Q: What surface of the target does the binder cover?

A: The target is IrtA, an iron import ATP-binding/permease protein from Actinomycetes, possibly just one domain of it. The binder, a nanobody, covers a short helical stretch, the loop that follows and nearby strands. All structures and binding effects here are computed, not measured.

Q: Here are the sequences, numbered sequentially along each chain rather than by an antibody scheme.

Target: MVESTKTKSRGWQGAVLKLLGADDYELTVTSNEKVTDEYIRLGFTGGGLLTDRPVHPTMWVRIWFENKHGKLHQRAYTLVDPDPSDDSFYLEFAIHDGAATRWALSAEPGDTISSTFMGSKFAIPEPAPKGWLIAGDAAALPALNSLLDAISASTDPSVPATVWFEYAHESDKALPLRLRDQDTINWVKRDRDGDALIEAVQGAAFDATGHFGWVALDMKATRAVSGSFKNDYKLGKTGVKAQAYWRANAPES

Starting binder: QVQLVETGGGLVQAGGSLRLSCAASGRTLSTYIIAWFRQAPGTEREFVALIRPGGGPYYADSVKGRFVISRDNDKNMAYLQMNSLKSEDTAIYYCGATTGRTYVGLSSVSAYAYWGQGTQVTVSS

Co-folded model of the target and the binder:
Amino acid sequence: MVESTKTKSRGWQGAVLKLLGADDYELTVTSNEKVTDEYIRLGFTGGGLLTDRPVHPTMWVRIWFENKHGKLHQRAYTLVDPDPSDDSFYLEFAIHDGAATRWALSAEPGDTISSTFMGSKFAIPEPAPKGWLIAGDAAALPALNSLLDAISASTDPSVPATVWFEYAHESDKALPLRLRDQDTINWVKRDRDGDALIEAVQGAAFDATGHFGWVALDMKATRAVSGSFKNDYKLGKTGVKAQAYWRANAPES
Amino acid sequence: QVQLVETGGGLVQAGGSLRLSCAASGRTLSTYIIAWFRQAPGTEREFVALIRPGGGPYYADSVKGRFVISRDNDKNMAYLQMNSLKSEDTAIYYCGATTGRTYVGLSSVSAYAYWGQGTQVTVSS
């Protein structure tokens, strides 16, 4: 979803950000590394972000990018390996045509970009589920890895995760997915606008009562996979956390 | 600790084939990502192929379609079948292992915690 927070008139958007001031952080780039030809990792210092805010699983910030029309557009990014001791973290970008990618590809150490912290409420369920059913893609890889790290640090770290990873590029198979020994991975190449992943999840259904589902894909697949986890896998409405990370065929932002 | 030893290198004519083996001791490979890298004189060690515990091999473009990585967890071995060899494939080949709990891409040398000593492959024209 391109949710620019109902952003107001245009050059005026910059003025509104300054007026709203609260919870804004100026991030400074410290590194720019190509992880694969289709995925990059930028290091940052948080301008006070991690001094002010405690780290939590899947923690994210909104980053303000200038689109090709000169207007600010925001996208949410999950913090990777946040370290409050020096207010540092990484953001990771799956390469696609859009304002975020254009900025990230050219960013150099010392460059700055504005962010807004909103916070999230996700926590590992208690009591610990019997297992995890997780579906994600490269856009959600930072959140997926943060989740896997949080499961490993939880009160019952032995709980296995079954992961479906939808990949768009063969090089996505070289991405650092933080699977544990007890986890299972299902690699599904994106095909038919996401239907291949949806069908793979639906076709593998079993009575997974007591498991917890986590879904982070495009809008269509998030809805369909979440529904399958709830109904076909028997997790129910409270047993799934689902968040669409992007929308296929959305207008360029 | 994982100890890795590569074998199977040697001299081969262009167009020929070799099969490299990576034997592990100390711990089982079954939960590790295994990769092959190679290094020609005067160059940096470059990625060739990787395979995850659950399968799903990935190859560098320069070897795709010619090389096949595989693993045999029962024998604690990984393999690199190299076909249609070219002179530019001449290098020392290293196998590496990692649990995958890393912040860098798996085609990067720095993703791998354990390495063998390498085996020389020389392709003559």
């Amino acid at each position: 979803m391109v949710e620019s927070t109902k952003t107001k008139s245009r050059g005026w958007q910059g003025a509104v950000l300054k007026l709203l001031g609260a919870d804004d952080y100026e991030l400074t780039v410290t590194s720019n590394e190509k992880v694969t030809d289709e995925y990059i990792r930028l290091g940052f210092t948080g301008g006070g972000l991690l001094t002010d805010r405690p780290v939590h699983p899947t923690m994210w910030v909104r980053i303000w990018f200038e689109n090709k029309h000169g207007k600010l557009h925001q996208r949410a990014y999950t913090l990777v390996d946040p370290d409050p001791s020096d207010d540092s973290f990484y953001l990771e970008f799956a390469i696609h045509d859009g304002a975020a990618t254009r900025w990230a590809l050219s960013a150099e150490p010392g460059d700055t970009i504005s962010s807004t912290f909103m916070g999230s409420k996700f926590a590992i369920p208690e009591p610990a589920p019997k297992g995890w059913l997780i579906a994600g893609d490269a856009a959600a890889l930072p959140a997926l890895n943060s989740l896997l790290d949080a499961i490993s640090a939880s009160t019952d770290p032995s709980v296995p995760a079954t992961v479906w990873f939808e990949y768009a590029h063969e090089s996505d198979k070289a991405l650092p997915l933080r699977l544990r020994d007890q986890d299972t991975i299902n690699w599904v190449k994106r095909d038919r606008d996401g239907d291949a992943l949806i069908e793979a999840v639906q076709g593998a259904a079993f009575d997974a009562t007591g498991h917890f589902g986590w879904v982070a894909l495009d809008m269509k697949a998030t809805r369909a996979v979440s529904g399958s986890f709830k109904n076909d896998y028997k997790l129910g409405k409270t047993g799934v956390k689902a968040q669409a990370y992007w929308r296929a065929n959305a207008p360029e932002s | 600790q994982v100890q890795l030893v590569e074998t199977g290198g040697g001299l081969v004519q262009a167009g020929g084939s070799l099969r490299l083996s990576c034997a592990a001791s100390g711990r089982t490979l079954s939960t590790y990502i295994i990769a092959w890298f190679r290094q020609a004189p005067g160059t940096e060690r470059e990625f060739v192929a990787l395979i995850r515990p659950g399968g799903g091999p990935y190859y560098a473009d320069s070897v795709k379609g010619r090389f096949v990585i595989s693993r045999d967890n029962d024998k604690n071995m990984a393999y690199l079948q190299m076909n249609s060899l070219k002179s530019e494939d001449t290098a020392i080949y290293y196998c590496g292992a990692t649990t995958g709990r890393t912040y860098v891409g798996l085609s990067s040398v720095s993703a791998y915690a354990y390495w063998g000593q390498g085996t020389q492959v020389t392709v003559s024209s």

Each step changes the incumbent, the best design so far. Does replacing Gly105 with Phe, in the binder's CDR3, tighten its hold?

A: Seemingly not; its predicted grip loosens. Gly105 only grazes the target's Val35 and Ala174, and with Phe the binder has no reliable placement. There may be too little room for a ring.

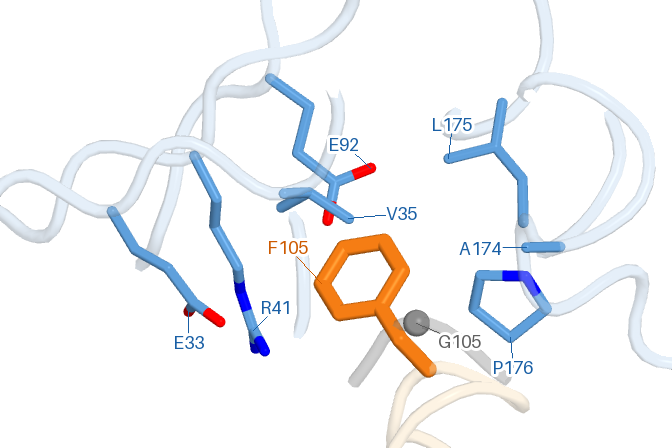
Gly105 to Phe near the target's Val35 and Ala174, with the old side chain gray, the new one orange and target residues blue. Dashes in these pictures mark polar contacts in a single prediction; the discussion ignores those that don't recur across predictions.

Q: Tell me plainly whether Pro53 to Leu, in CDR2, helps or harms.

A: It helps predicted binding and is kept. Pro53 makes no lasting contact, while Leu just brushes the target's Ile185. So faint a touch explains little, though removing proline may free the loop's backbone.

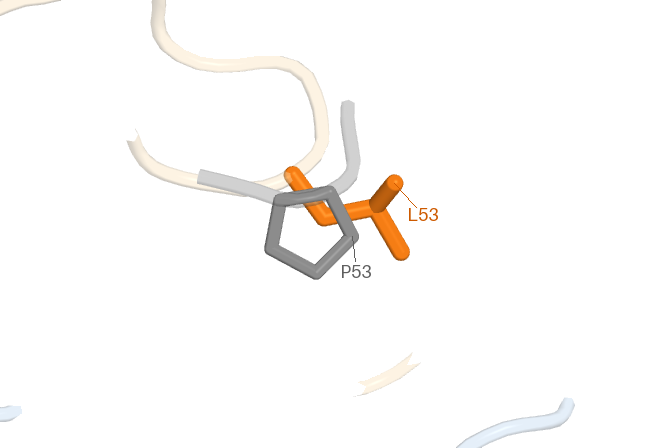
Pro53 to Leu, with no target residue near enough to be drawn.

Q: Summarise the consequence of Gly56 to Tyr, also in CDR2.

A: Enhanced binding is predicted, and Tyr56 joins the incumbent. Gly56 has no stable contact, whereas Tyr rests against the target's Trp187, and the binder's neighbouring Pro57 gains a backbone hydrogen bond to Lys173. Pairing aromatic side chains plausibly buries more surface.

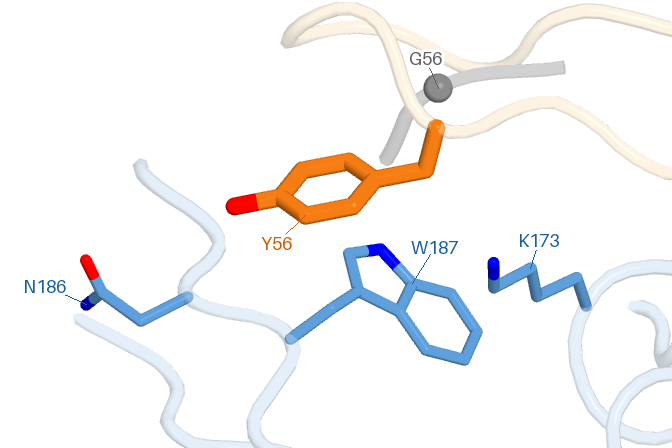
Gly56 to Tyr beside the target's Lys173, Asn186 and Trp187.

Q: Which direction does binding move with Gly100 to Ile and Ser107 to Asn, both in CDR3?

A: Sharply upward in the prediction, and both are carried forward. Gly100 skims the target's Pro176, Leu177 and Arg178; Ile settles against Arg178, whose long side chain offers nonpolar surface. Asn107 sits against the target's Ala174, which Ser hardly reaches.

The whole binder also shifts. Its Arg52 gains a hydrogen bond to the backbone of Leu177, and its Leu53 now lies against Arg180 and Asp181. In exchange, its Thr31 leaves Asp181, Leu50 leaves Ala174, and Tyr56 moves from Trp187 to Thr184 and Ile185. Neither replacement can take the credit alone.

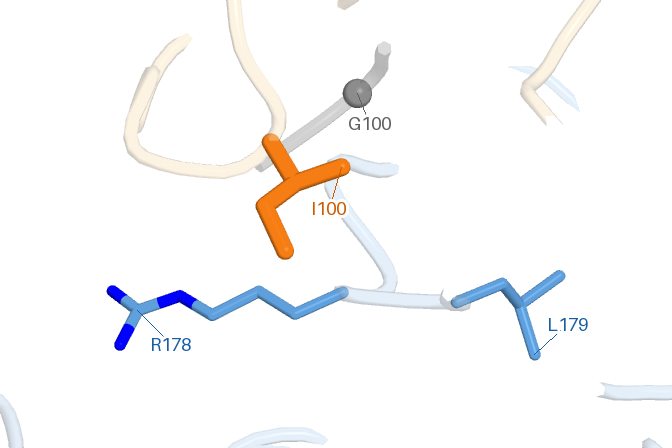
Gly100 to Ile beside the target's Arg178 and Leu179.

Q: If the binder carried Tyr58 to Thr in CDR2 and Leu106 to Phe in CDR3, would binding get stronger?

A: No, it is predicted to weaken greatly. Tyr58 lies across the target's Glu170, Lys173 and Ala174 and hydrogen-bonds to Glu170's backbone. Leu106 touches Ala174, and their backbones share a hydrogen bond. The variant has no dependable pose. Thr may be too short to span the helix, or Phe may crowd it.

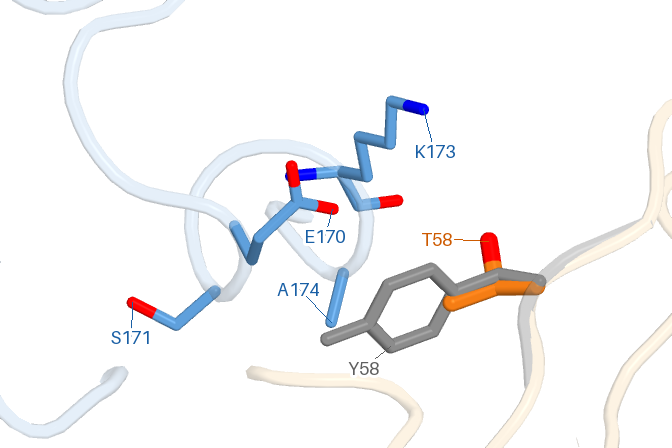
Tyr58 to Thr, overlaid on the incumbent's pose, near the target's Glu170, Lys173 and Ala174.

Q: Does Gly54 to Leu in CDR2, together with Ile100 to Lys, give a tighter hold?

A: Seemingly not; the modelled grip is far looser. The incumbent's Gly54 makes a backbone hydrogen bond to the target's Asp181, and its Ile100 leans on Arg178. The variant's placement is uncertain. Leu could obstruct that close backbone approach, and Lys could bring positive charge beside an arginine, but their effects cannot be separated.

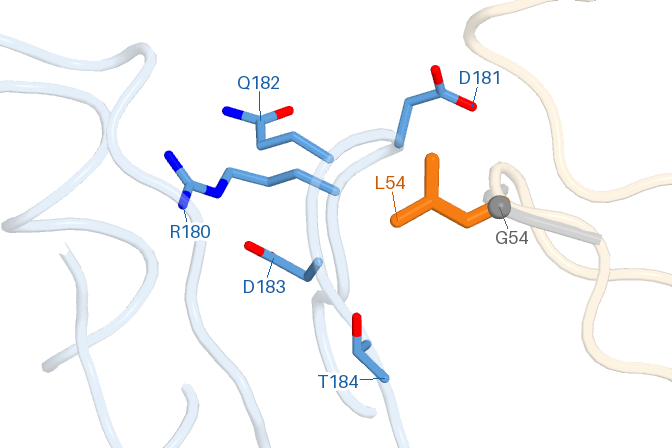
Gly54 to Leu, overlaid on the incumbent's pose, near the target's Arg180, Asp181 and Gln182.

Q: Does Tyr58 to Thr with Gly105 to Phe help or harm?

A: It harms predicted binding badly, leaving no trustworthy pose. In this incumbent, Gly105 hydrogen-bonds backbone to backbone with the target's Val35, an approach a ring might block. Phe105 also fares poorly alone in the starting design, though losing Tyr58's contacts with the helix may contribute here.

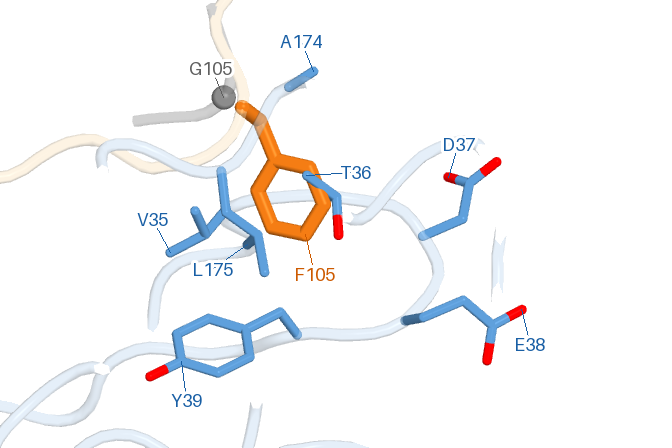
Gly105 to Phe, overlaid on the incumbent's pose, near the target's Val35, Thr36 and Ala174.

Q: What is the consequence of Leu53 to Ile?

A: Reduced binding is predicted. Leu touches both Arg180 and Asp181 on the target, while Ile keeps only Asp181, and the binder's Gly54 loses its hydrogen bond. The two side chains are the same size, so shape probably matters: Ile branches closer to the backbone and may disturb the loop's fit.

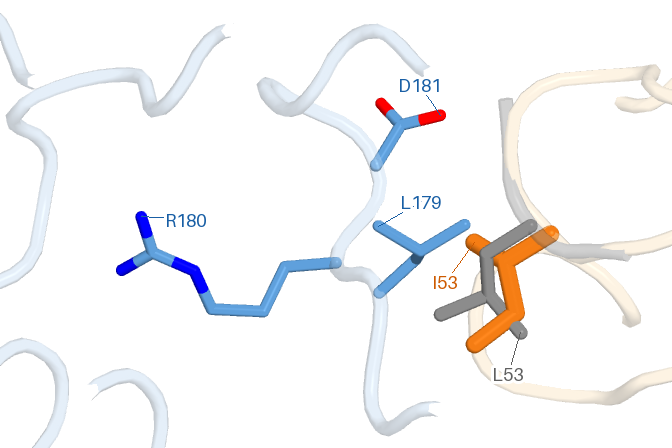
Leu53 to Ile beside the target's Leu179, Arg180 and Asp181.

Q: Which way does binding move with Arg52 to Tyr and Tyr58 to Ser, both in CDR2?

A: Steeply downward, as modelled. Arg52 hydrogen-bonds to the target's backbone at Lys173, Leu175 and Leu177 and rests on Trp187, while Tyr58 covers the helix. The variant cannot be placed with confidence. Tyrosine's single hydroxyl is unlikely to replace arginine's several donors, and Ser lacks a ring, so either could be responsible.

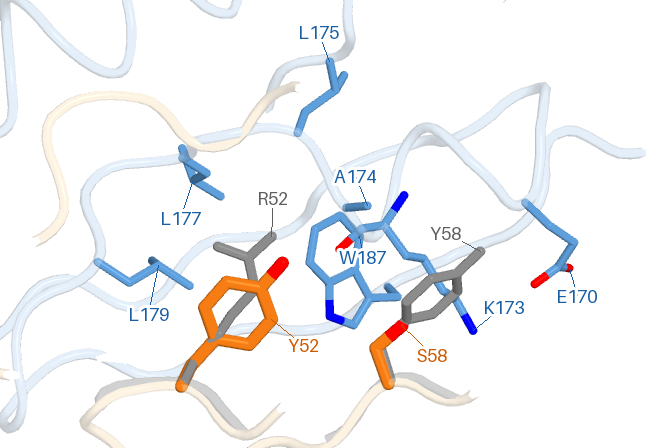
Arg52 to Tyr and Tyr58 to Ser, overlaid on the incumbent's pose, near the target's Glu170, Lys173, Leu175, Leu177 and Trp187.

Q: Would Gly54 to Tyr strengthen binding?

A: No, it is expected to become much weaker. Gly54 bonds through its backbone to the target's Asp181, and this replacement alone leaves the pose in doubt. The loop may need glycine's small size or its unusual backbone angles, which would also fit the earlier result with Leu.

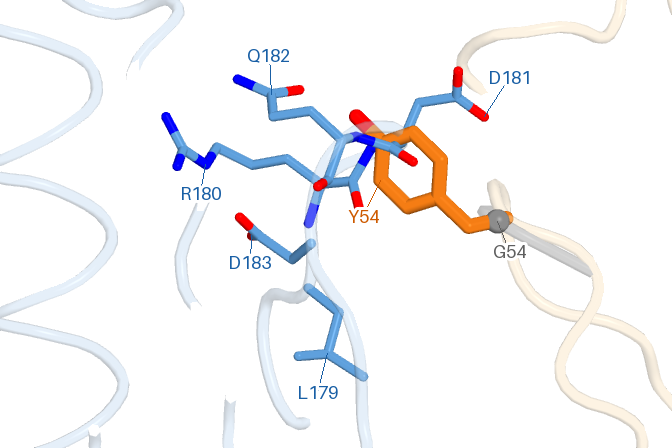
Gly54 to Tyr, overlaid on the incumbent's pose, near the target's Arg180, Asp181 and Gln182.

Q: Does the binder hold on more tightly with Leu106 to Pro and Asn107 to Thr?

A: Seemingly not; its predicted grip slackens greatly. Both original residues touch the target's Ala174, and the variant finds no convincing pose. Proline has no backbone NH and restricts the chain, so it could disrupt Leu106's hydrogen bond to Ala174. Thr's share is unknown.

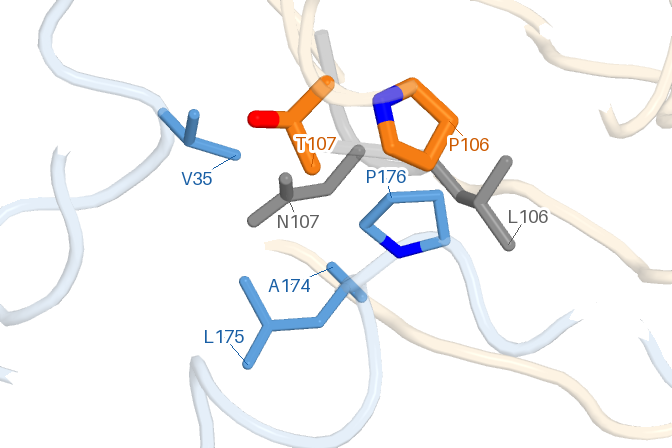
Leu106 to Pro and Asn107 to Thr near the target's Val35, Ala174 and Leu175.

Q: Plainly, does Tyr58 to Phe with Ile100 to Gly help or harm?

A: It does considerable harm in the prediction. Phe58 still covers the target's Glu170, Lys173 and Ala174 and adds Ser171, but the hydrogen bond to Glu170 is gone. Gly100 gives up the contact with Arg178, and the binder's Leu53 slips off Asp181. The missing hydroxyl, the missing Ile side chain or both may account for the loss.

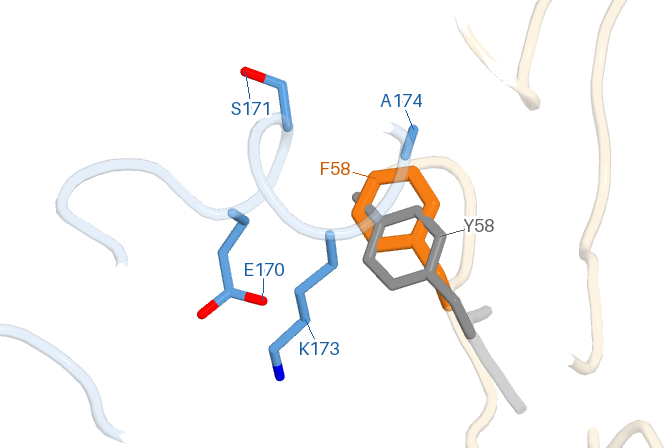
Tyr58 to Phe beside the target's Glu170, Ser171, Lys173 and Ala174.

Q: Summarise the effect of Tyr103 to Asp, in CDR3.

A: Greatly reduced binding is predicted. Tyr103 lies against the target's Arg41, and with Asp no pose is secure. Although Asp could in principle pair with arginine, this site seems to prefer a broad ring. The target's nearby Glu33 and Glu92 might also repel an acid.

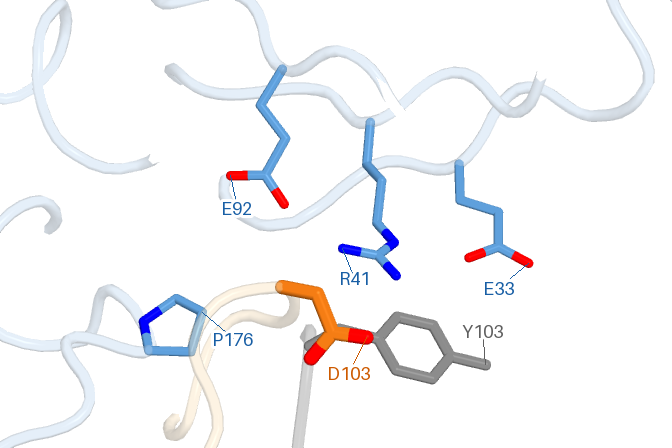
Tyr103 to Asp, overlaid on the incumbent's pose, near the target's Glu33, Arg41 and Glu92.

Q: Where does binding go with Tyr58 to Lys and, in CDR3, Arg101 to Lys?

A: Far downward in the model. Arg101 forms salt bridges with the target's Asp81 and Asp149, despite lying near the like-charged Arg178. The variant's position is unresolved. Lys keeps the charge but may not bridge both acids, and at position 58 it offers no ring to cover the helix. Either could matter.

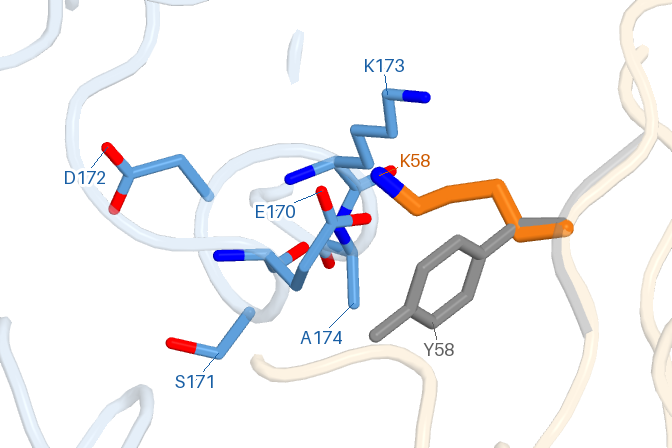
Tyr58 to Lys, overlaid on the incumbent's pose, near the target's Glu170, Lys173 and Ala174.

Q: Which design is best overall?

A: The one from step four, carrying Pro53 to Leu, Gly56 to Tyr, Gly100 to Ile and Ser107 to Asn. Its predicted binding is far better than the starting design's, and its interface is modelled with confidence.

Final binder: QVQLVETGGGLVQAGGSLRLSCAASGRTLSTYIIAWFRQAPGTEREFVALIRLGGYPYYADSVKGRFVISRDNDKNMAYLQMNSLKSEDTAIYYCGATTIRTYVGLNSVSAYAYWGQGTQVTVSS

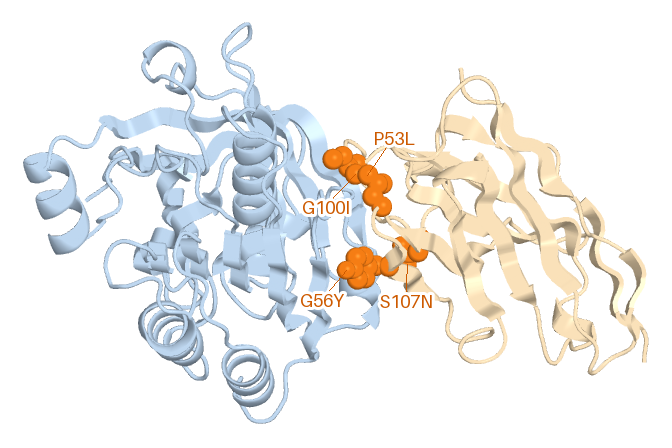
The whole final complex, with the target pale blue, the binder pale orange and side chains that differ from the start as orange spheres.

Q: What does this target want from a binder?

A: The predictions favor hydrogen bonds to its exposed backbone, supported by well-shaped side chains. In CDR2, that means Arg52 donating to the target's Lys173, Leu175 and Leu177, Leu53 against Arg180 and Asp181, Tyr56 against Thr184 and Ile185, and Tyr58 across the helix. In CDR3, they favor nonpolar Ile100 on the target's Arg178, positive Arg101 between Asp81 and Asp149, aromatic Tyr103 on Arg41, and Leu106 and Asn107 at Ala174. Support for binder positions 52, 58, 100, 101, 106 and 107 is less direct, since they change only in pairs.

The clearest things to avoid in the binder are Ile at 53, Asp at 103, and bulky side chains at 54 and 105, where glycine appears to let the backbone reach the target's Asp181 and Val35.